Mutations in a nanobody modeled against HPr

The target was an HPr family phosphocarrier protein from Bacillota: MKEITYKIKDKIGIHARPAGLLVKKASEFKSEISLSLGEKTVDAKKIFGVMSLGAKCGDEIRLAINGSDEETAQKELSAFLEENI

The starting nanobody, numbered sequentially along its chain, was: QVQLQESGGGLVQPGGSLRLSCAASGLPSSLEDMGWFRQAPGKEREFVAMINGGDGDTDYADSVKGRFTISRDNGKNTVYLQMDSLKPEDTAVYYCAAADDYSPGERVSGLGVSWGQGTQVTVSS

Backbone model:
Amino acid sequence: MKEITYKIKDKIGIHARPAGLLVKKASEFKSEISLSLGEKTVDAKKIFGVMSLGAKCGDEIRLAINGSDEETAQKELSAFLEENI
Amino acid sequence: QVQLQESGGGLVQPGGSLRLSCAASGLPSSLEDMGWFRQAPGKEREFVAMINGGDGDTDYADSVKGRFTISRDNGKNTVYLQMDSLKPEDTAVYYCAAADDYSPGERVSGLGVSWGQGTQVTVSS
């Protein structure tokens, strides 16, 4: 299992556009990918789930990645977050 | 093309109730989830409630848990939002939304969400 902890930089937070981009990126991987804010955890491959977190600028989110491609997913999702979130 | 029509909005006193309806047409077989979002003046659109199209599991924003109930008419493309114990902070335009599980098409710049036009809910004395 691999994890990413990331502080959101987008001033609007994870709204529809970045949520959709995150879901598309997460869906490239076979690993199970969960996204958490505080106690709430959602499937990072489901856009309504991602949007339901209500994550805002400055919130700290966690991705948990578990599967055969988890190492590649961690690297690519980390880069994705830095560029888009 | 997916089309969503909301109805049931209006003006209500604090503590009152409203029931929103959303009729969907043109849903492809891959659409699974439907839900409600809302947008107050000067704020971003926020999640309110969703219902899974398959098993009917529901989820709610913390701010509405215990007061709002989402439901879906089986075999019909209609979702409802029962809003009880309404507060002034619930004032917003409420949008029905439909998401497919994986269709990241160009429709919402690859986001896979279809939105209704919105219905105004105003909670004021």

All structures and effects on binding were computed, and none has been tested by experiment.

Trial 1 combined Asp59Gln, Asp101Leu, Gly110Gln and Leu111Asn in the binder and was predicted to be neutral, leaving the starting design as the template. In CDR3, Leu101 gained packing against target Val23 and Lys24, Asn111 kept the leucine's contacts with target Ala16 and Arg17, and Gln110 made no steady contact. Gln59 in CDR2 gave up the salt bridge to target Lys40, and framework Glu44 left target Ile12. Gains and losses may have canceled.

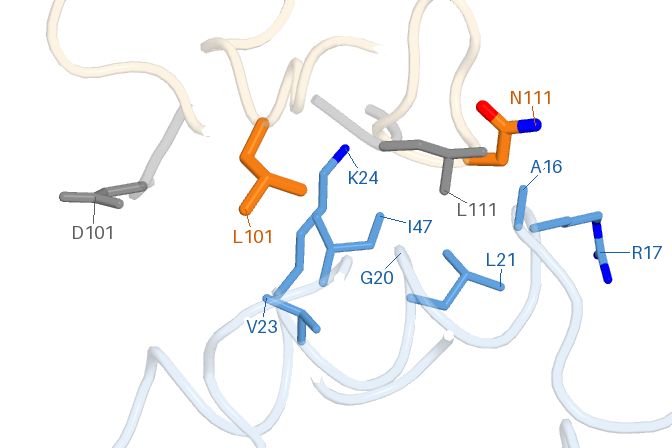
Leu111Asn and Asp101Leu are shown near target Ala16, Arg17, Val23 and Lys24, with old side chains gray, new ones orange and target residues blue. Here and below, any dashes link polar atoms that lie close in one sampled model; only those that persist from model to model count as bonds in the text.

Trial 2 made Asp33Leu in CDR1, which was predicted to be deleterious and was not kept. Asp33 had rested against target Phe48, and the variant could not be placed reliably. Although leucine usually suits an aromatic neighbor, this position may need a polar or charged group.

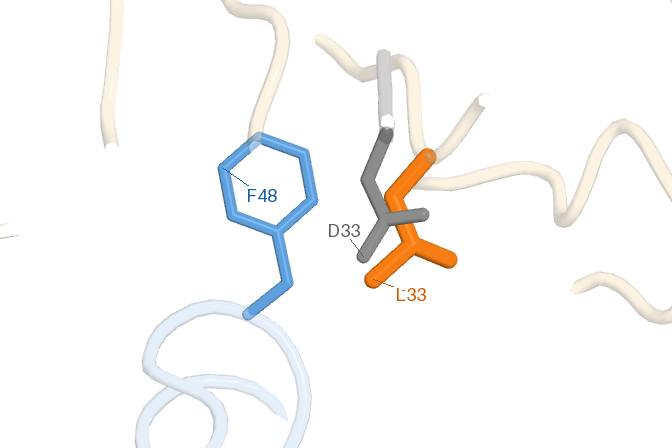
Asp33Leu is shown beside target Phe48.

In trial 3, Gly35Ala in CDR1 came out ahead in the prediction and became the template. Glycine had only grazed target Phe48, whereas alanine packed against it, and binder Asp33 gained a salt bridge to target Lys46. The added methyl group probably filled a small gap beside the ring.

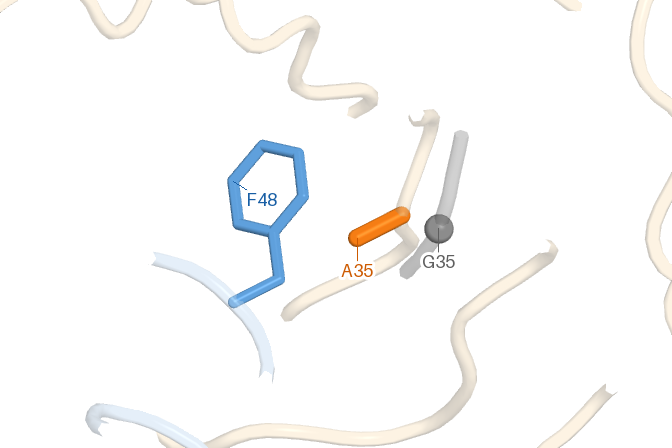
Gly35Ala is shown beside target Phe48.

Trial 4, Leu111Met, was predicted to be tolerated without benefit, and the template stood. Leucine had lightly touched target Arg17, Gly20 and Leu21, and methionine was similarly loose against Ala16, Arg17 and Gly20. A more flexible hydrophobic side chain found no firmer hold.

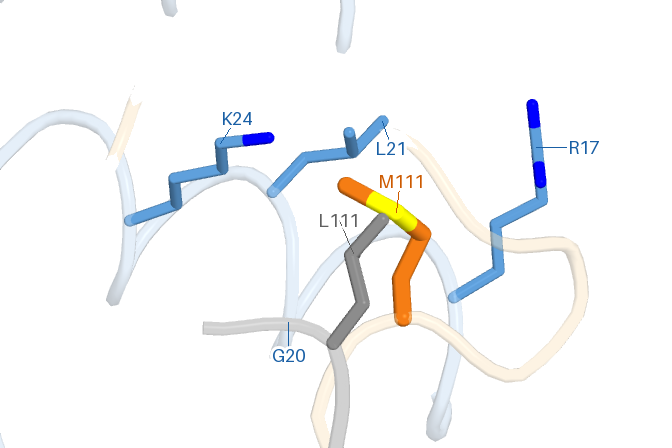
Leu111Met is shown with target Arg17, Gly20, Leu21 and Lys24.

Trial 5 introduced Asp33Gln, Ala97Phe and Gly110Phe, a set predicted to be strongly damaging and not retained. No dependable binding mode emerged. Gln33 removed the charge that had paired with target Lys46, and Phe97 put a large ring where a CDR3 alanine had met target Phe48. Either could have contributed, as could replacing Gly110 near target Lys24.

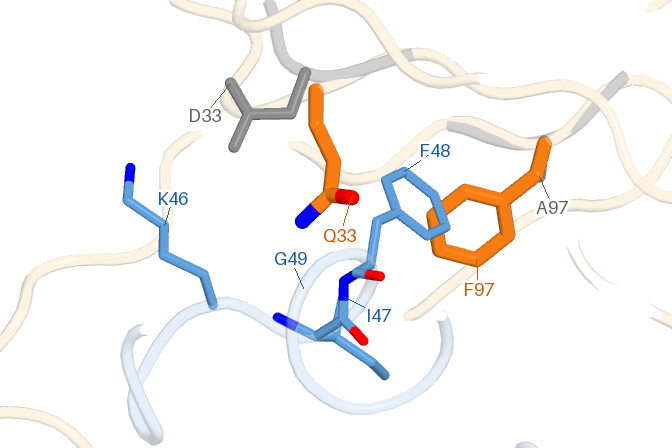
Asp33Gln and Ala97Phe are overlaid on the earlier pose, with target Lys46, Ile47, Phe48 and Gly49.

In trial 6, Asp59Asn, Ala98Asn, Ala99Leu and Leu111Pro came out far behind in the prediction and were dropped. The variant's placement was uncertain. Both alanines had bordered target Phe48, so larger residues may have crowded it, while proline may have constrained CDR3. Asn59 also lacked the charge to pair with target Lys40, although losing that salt bridge had been tolerated in trial 1.

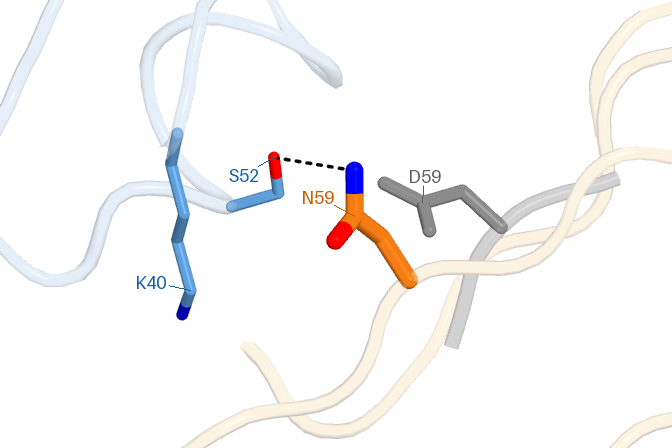
Asp59Asn is shown with target Lys40 and Ser52.

Trial 7 combined Ala35Tyr, Ala99Leu and Gly110Tyr, which were predicted to destabilize the complex severely and were discarded. The model gave no trustworthy pose. Ala35 and Ala99 had both lain against target Phe48, making lack of room a plausible cause. The effect of Tyr110, replacing a glycine at the edge of the interface, could not be separated.

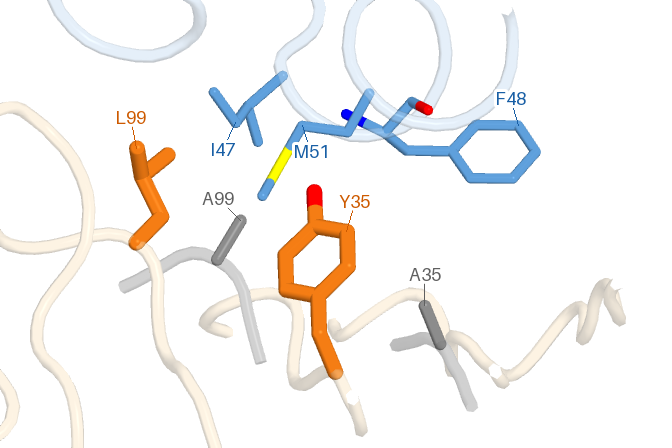
Ala99Leu and Ala35Tyr are shown with target Ile47, Phe48 and Met51.

Trial 8 made Ser109Arg, Gly110Arg and Leu111Arg in CDR3, with a neutral predicted effect and no change of template. Arg109 and Arg110 had no lasting contact with the target. Arg111 traded the leucine's light contacts for packing against target Lys24, but brought like charges together, which may have offset any gain.

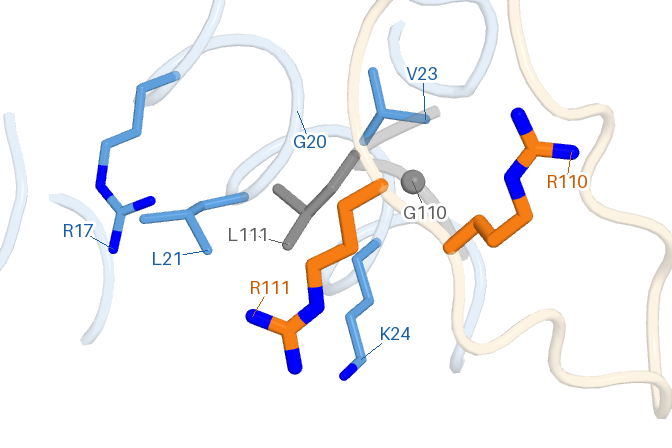
Leu111Arg and Gly110Arg are shown with target Arg17, Gly20, Leu21, Val23 and Lys24.

In trial 9, Ala35Leu, Val108Ser and Gly110Asp were predicted to be highly deleterious and were not adopted. The complex could not be modeled with confidence. Val108 had made no steady contact and Gly110 had only brushed target Lys24, so suspicion fell on Leu35 crowding target Phe48, though no variant isolated it.

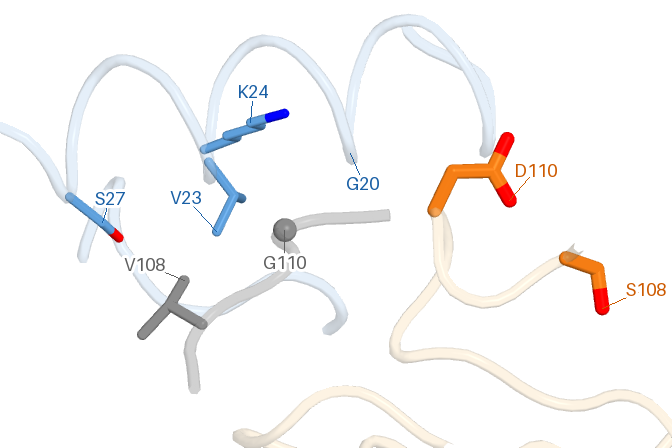
Gly110Asp and Val108Ser are overlaid on the earlier pose, with target Gly20, Val23, Lys24 and Ser27.

Trial 10 tested Gly110Ser alone. It was predicted to be neutral, and the template was unchanged. The glycine's faint contact with target Lys24 disappeared and serine formed nothing in its place, suggesting that this contact mattered little.

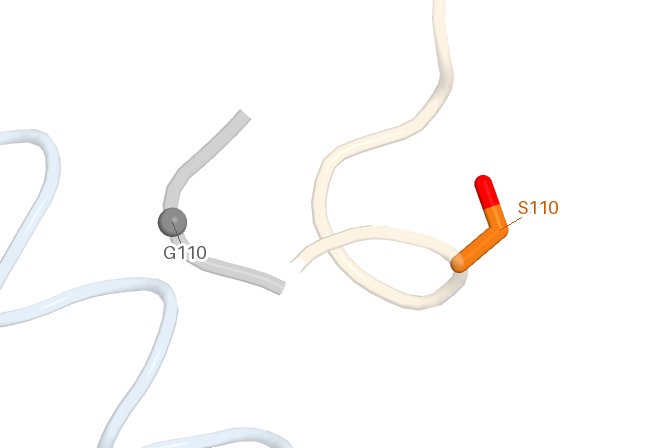
Gly110Ser is shown with the old binder overlaid on the new pose and no target residue close enough to draw.

Trial 11 combined Glu32Asp, Ala35Gly, Asn52Ser and Gly110Ser, which came out behind in the prediction and were set aside. Restoring Gly35 loosened the contact with target Phe48, and the salt bridge between binder Asp33 and target Lys46 vanished, reversing the gains of trial 3. That was the likeliest cause, although Ser52 also lost the asparagine's slight contact with Lys46. Position 32 stayed clear of the target.

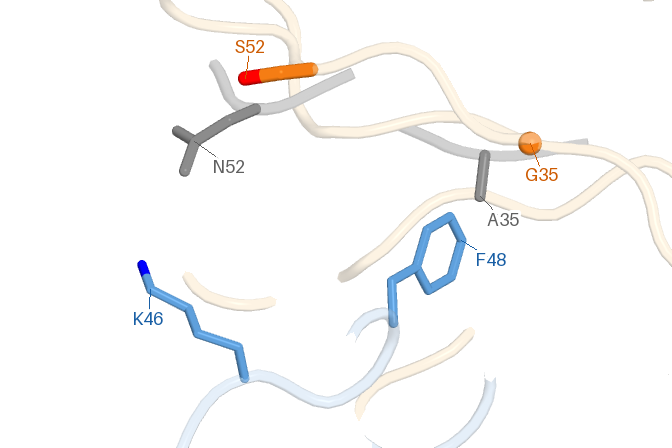
Ala35Gly and Asn52Ser are shown with target Lys46 and Phe48.

In trial 12, Asn52Glu, Ser109Lys and Gly110Tyr were predicted to be advantageous and were carried into the template. Tyr110 packed against target Leu21, Lys109 came within light contact of target Leu21 and Lys24, and binder Leu111 gained packing with target Ile47. Glu52 in CDR2 still only skimmed target Lys46, though its charge was now complementary. Wider coverage of the target helix may have helped, but no single mutation could be credited.

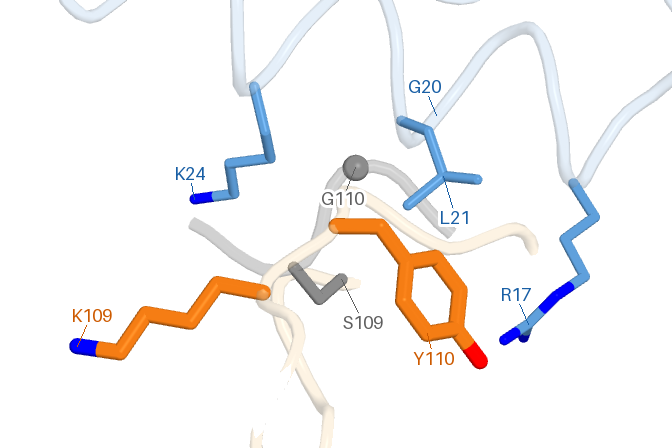
Gly110Tyr and Ser109Lys are shown with target Arg17, Gly20, Leu21 and Lys24, with the old binder overlaid on the new pose.

Trial 13 placed Asp33Arg, Met34Val and Ala35Tyr in CDR1. The prediction put the variant far behind, and it was rejected. No reliable pose was found. Arg33 reversed the charge facing target Lys46, Tyr35 added bulk at target Phe48, and Val34 replaced a methionine marginally touching that ring. Repulsion and crowding were both plausible.

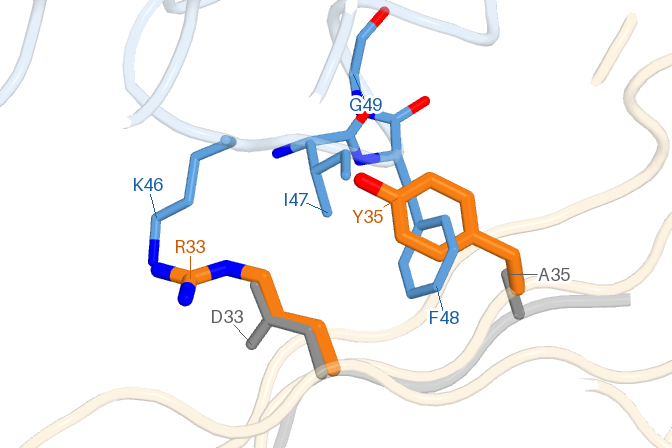
Ala35Tyr and Asp33Arg are overlaid on the earlier pose, with target Lys46, Ile47, Phe48 and Gly49.

Trial 14 introduced Glu32Thr, Gly54Lys, Glu106Lys and Leu111Ser, which were predicted to stabilize the complex greatly and gave the next template. Leu111 had packed against target Val23, Lys24 and Ile47, with a backbone hydrogen bond to Gly20. Ser111 instead bonded through its backbone to target Arg17, and binder Tyr102 gained packing against target Gly20, Val23 and Lys24. CDR3 appeared to have rearranged, letting the aromatic ring take over the leucine's surface. Lys106 grazed target Lys24, positions 32 and 54 stayed out of contact, and binder Glu44 lost a salt bridge to target Lys56. The mutations' separate contributions remained unknown.

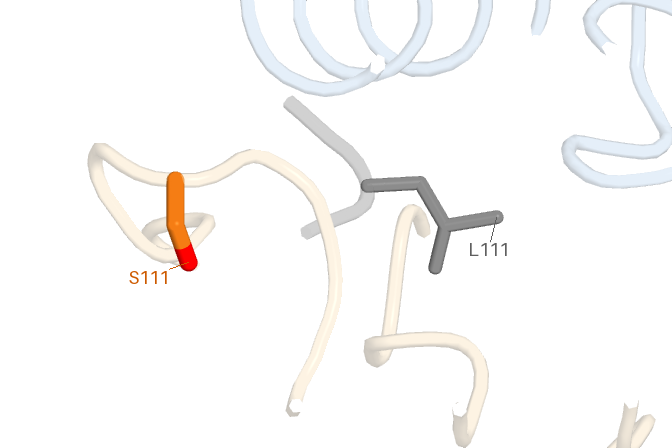
Leu111Ser is shown with the old binder overlaid on the new pose and no target residue close enough to draw.

In trial 15, Leu31Asp, Glu52Ser and Tyr110Gly were predicted to be damaging, so the template was retained. Tyr110 had by then lain against target Arg17, and both that packing and the backbone bond from binder Ser111 to Arg17 were lost. The ring may have helped hold the loop there. Ser52 also lost touch with target Lys46, while position 31 made no contact in either form.

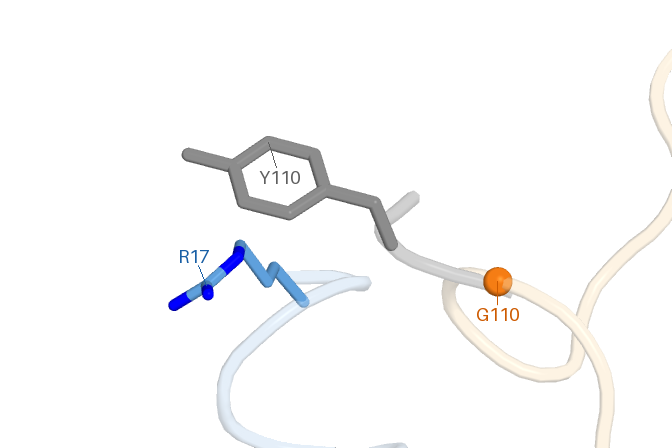
Tyr110Gly is shown beside target Arg17.

Trial 16 combined Gly56Asp, Ala99Gly, Lys106Glu and Tyr110Ser, which came out well behind in the prediction and were not kept. Ser110 lost the packing against target Arg17, and Glu106 no longer reached target Lys24. Binder Asp33 lost its salt bridge to target Lys46, and binder Tyr102 left target Gly20 and Ile47. Contacts at positions 56 and 99 were essentially unchanged, but the losses elsewhere suggested a broad loosening.

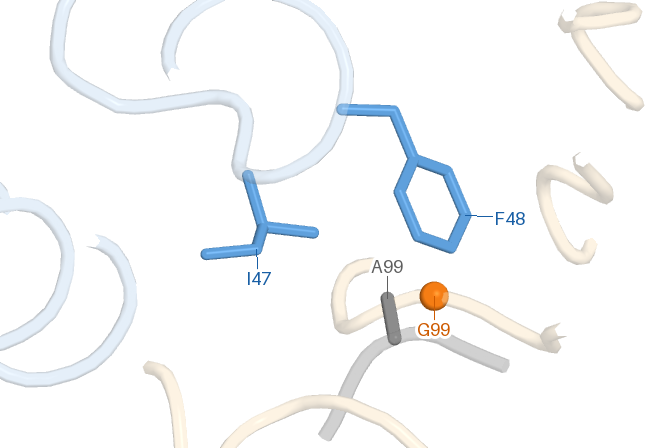
Ala99Gly is shown with target Ile47 and Phe48.

Trial 17 made Pro104Ile, Ser111Arg and Gly112Arg in CDR3, with a large predicted destabilization, and the template stayed. Arg111 packed against target Val23 and Ile47 in place of the backbone bond to Arg17, while binder Tyr102 lost target Gly20, Val23 and Lys24. Ile104 lost the proline's light contacts, and Arg112 only brushed target Ile47. Arginine at 111 had been tolerated in trial 8, but here it may have competed with Tyr102.

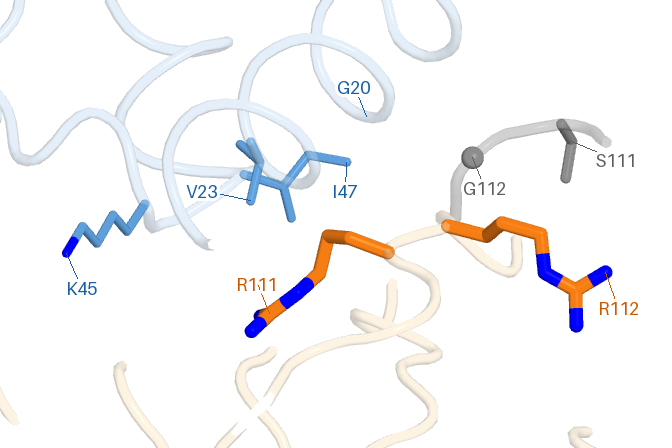
Ser111Arg and Gly112Arg are shown with target Gly20, Val23, Lys45 and Ile47, with the old binder overlaid on the new pose.

In trial 18, Ser103Asp was predicted to be deleterious and was not adopted. Serine had lightly touched target Lys24, yet aspartate formed no salt bridge there, and neighboring binder Tyr102 lost its packing against target Gly20, Val23 and Lys24. The mutation probably disturbed the loop that positioned the ring.

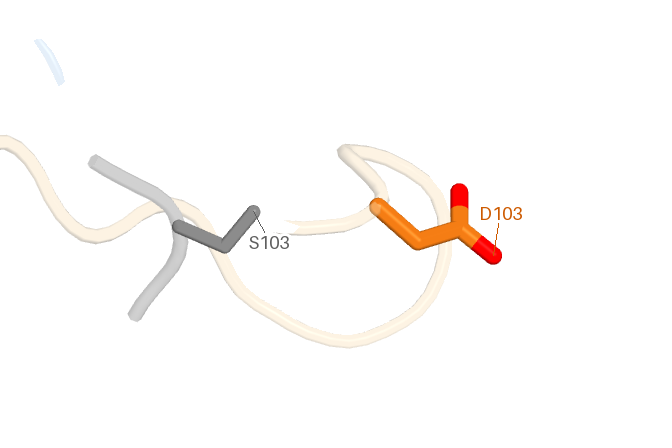
Ser103Asp is shown with the old binder overlaid on the new pose and no target residue close enough to draw.

The best design came from trial 14. It carried Glu32Thr, Gly35Ala, Asn52Glu, Gly54Lys, Glu106Lys, Ser109Lys, Gly110Tyr and Leu111Ser, had a confidently modeled interface, and came out far ahead of the start in the prediction: QVQLQESGGGLVQPGGSLRLSCAASGLPSSLTDMAWFRQAPGKEREFVAMIEGKDGDTDYADSVKGRFTISRDNGKNTVYLQMDSLKPEDTAVYYCAAADDYSPGKRVKYSGVSWGQGTQVTVSS

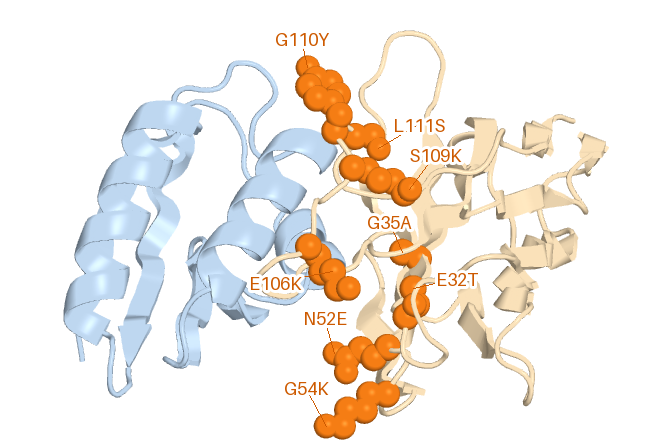
The final complex is shown with the target pale blue, the binder pale orange and the side chains that differ from the start as orange spheres.

Overall, the predictions favored a close-fitting pocket around target Phe48, lined by small alanines at binder positions 35 and 97 and by hydrophobic Phe37, Met50 and Val113. Acidic Asp33 and Asp59 paired with target Lys46 and Lys40, with Asp33 appearing less replaceable. Along the target helix, the favored arrangement had aromatic Tyr102 over Gly20, Val23 and Lys24 and reaching Ile47, Tyr110 against Arg17, and a small Ser111 bonding to Arg17 through its backbone. The predictions argued against replacing Asp33, returning to Gly35, putting aspartate at 103, and combinations that added bulk around target Phe48, removed Tyr110 or displaced Tyr102.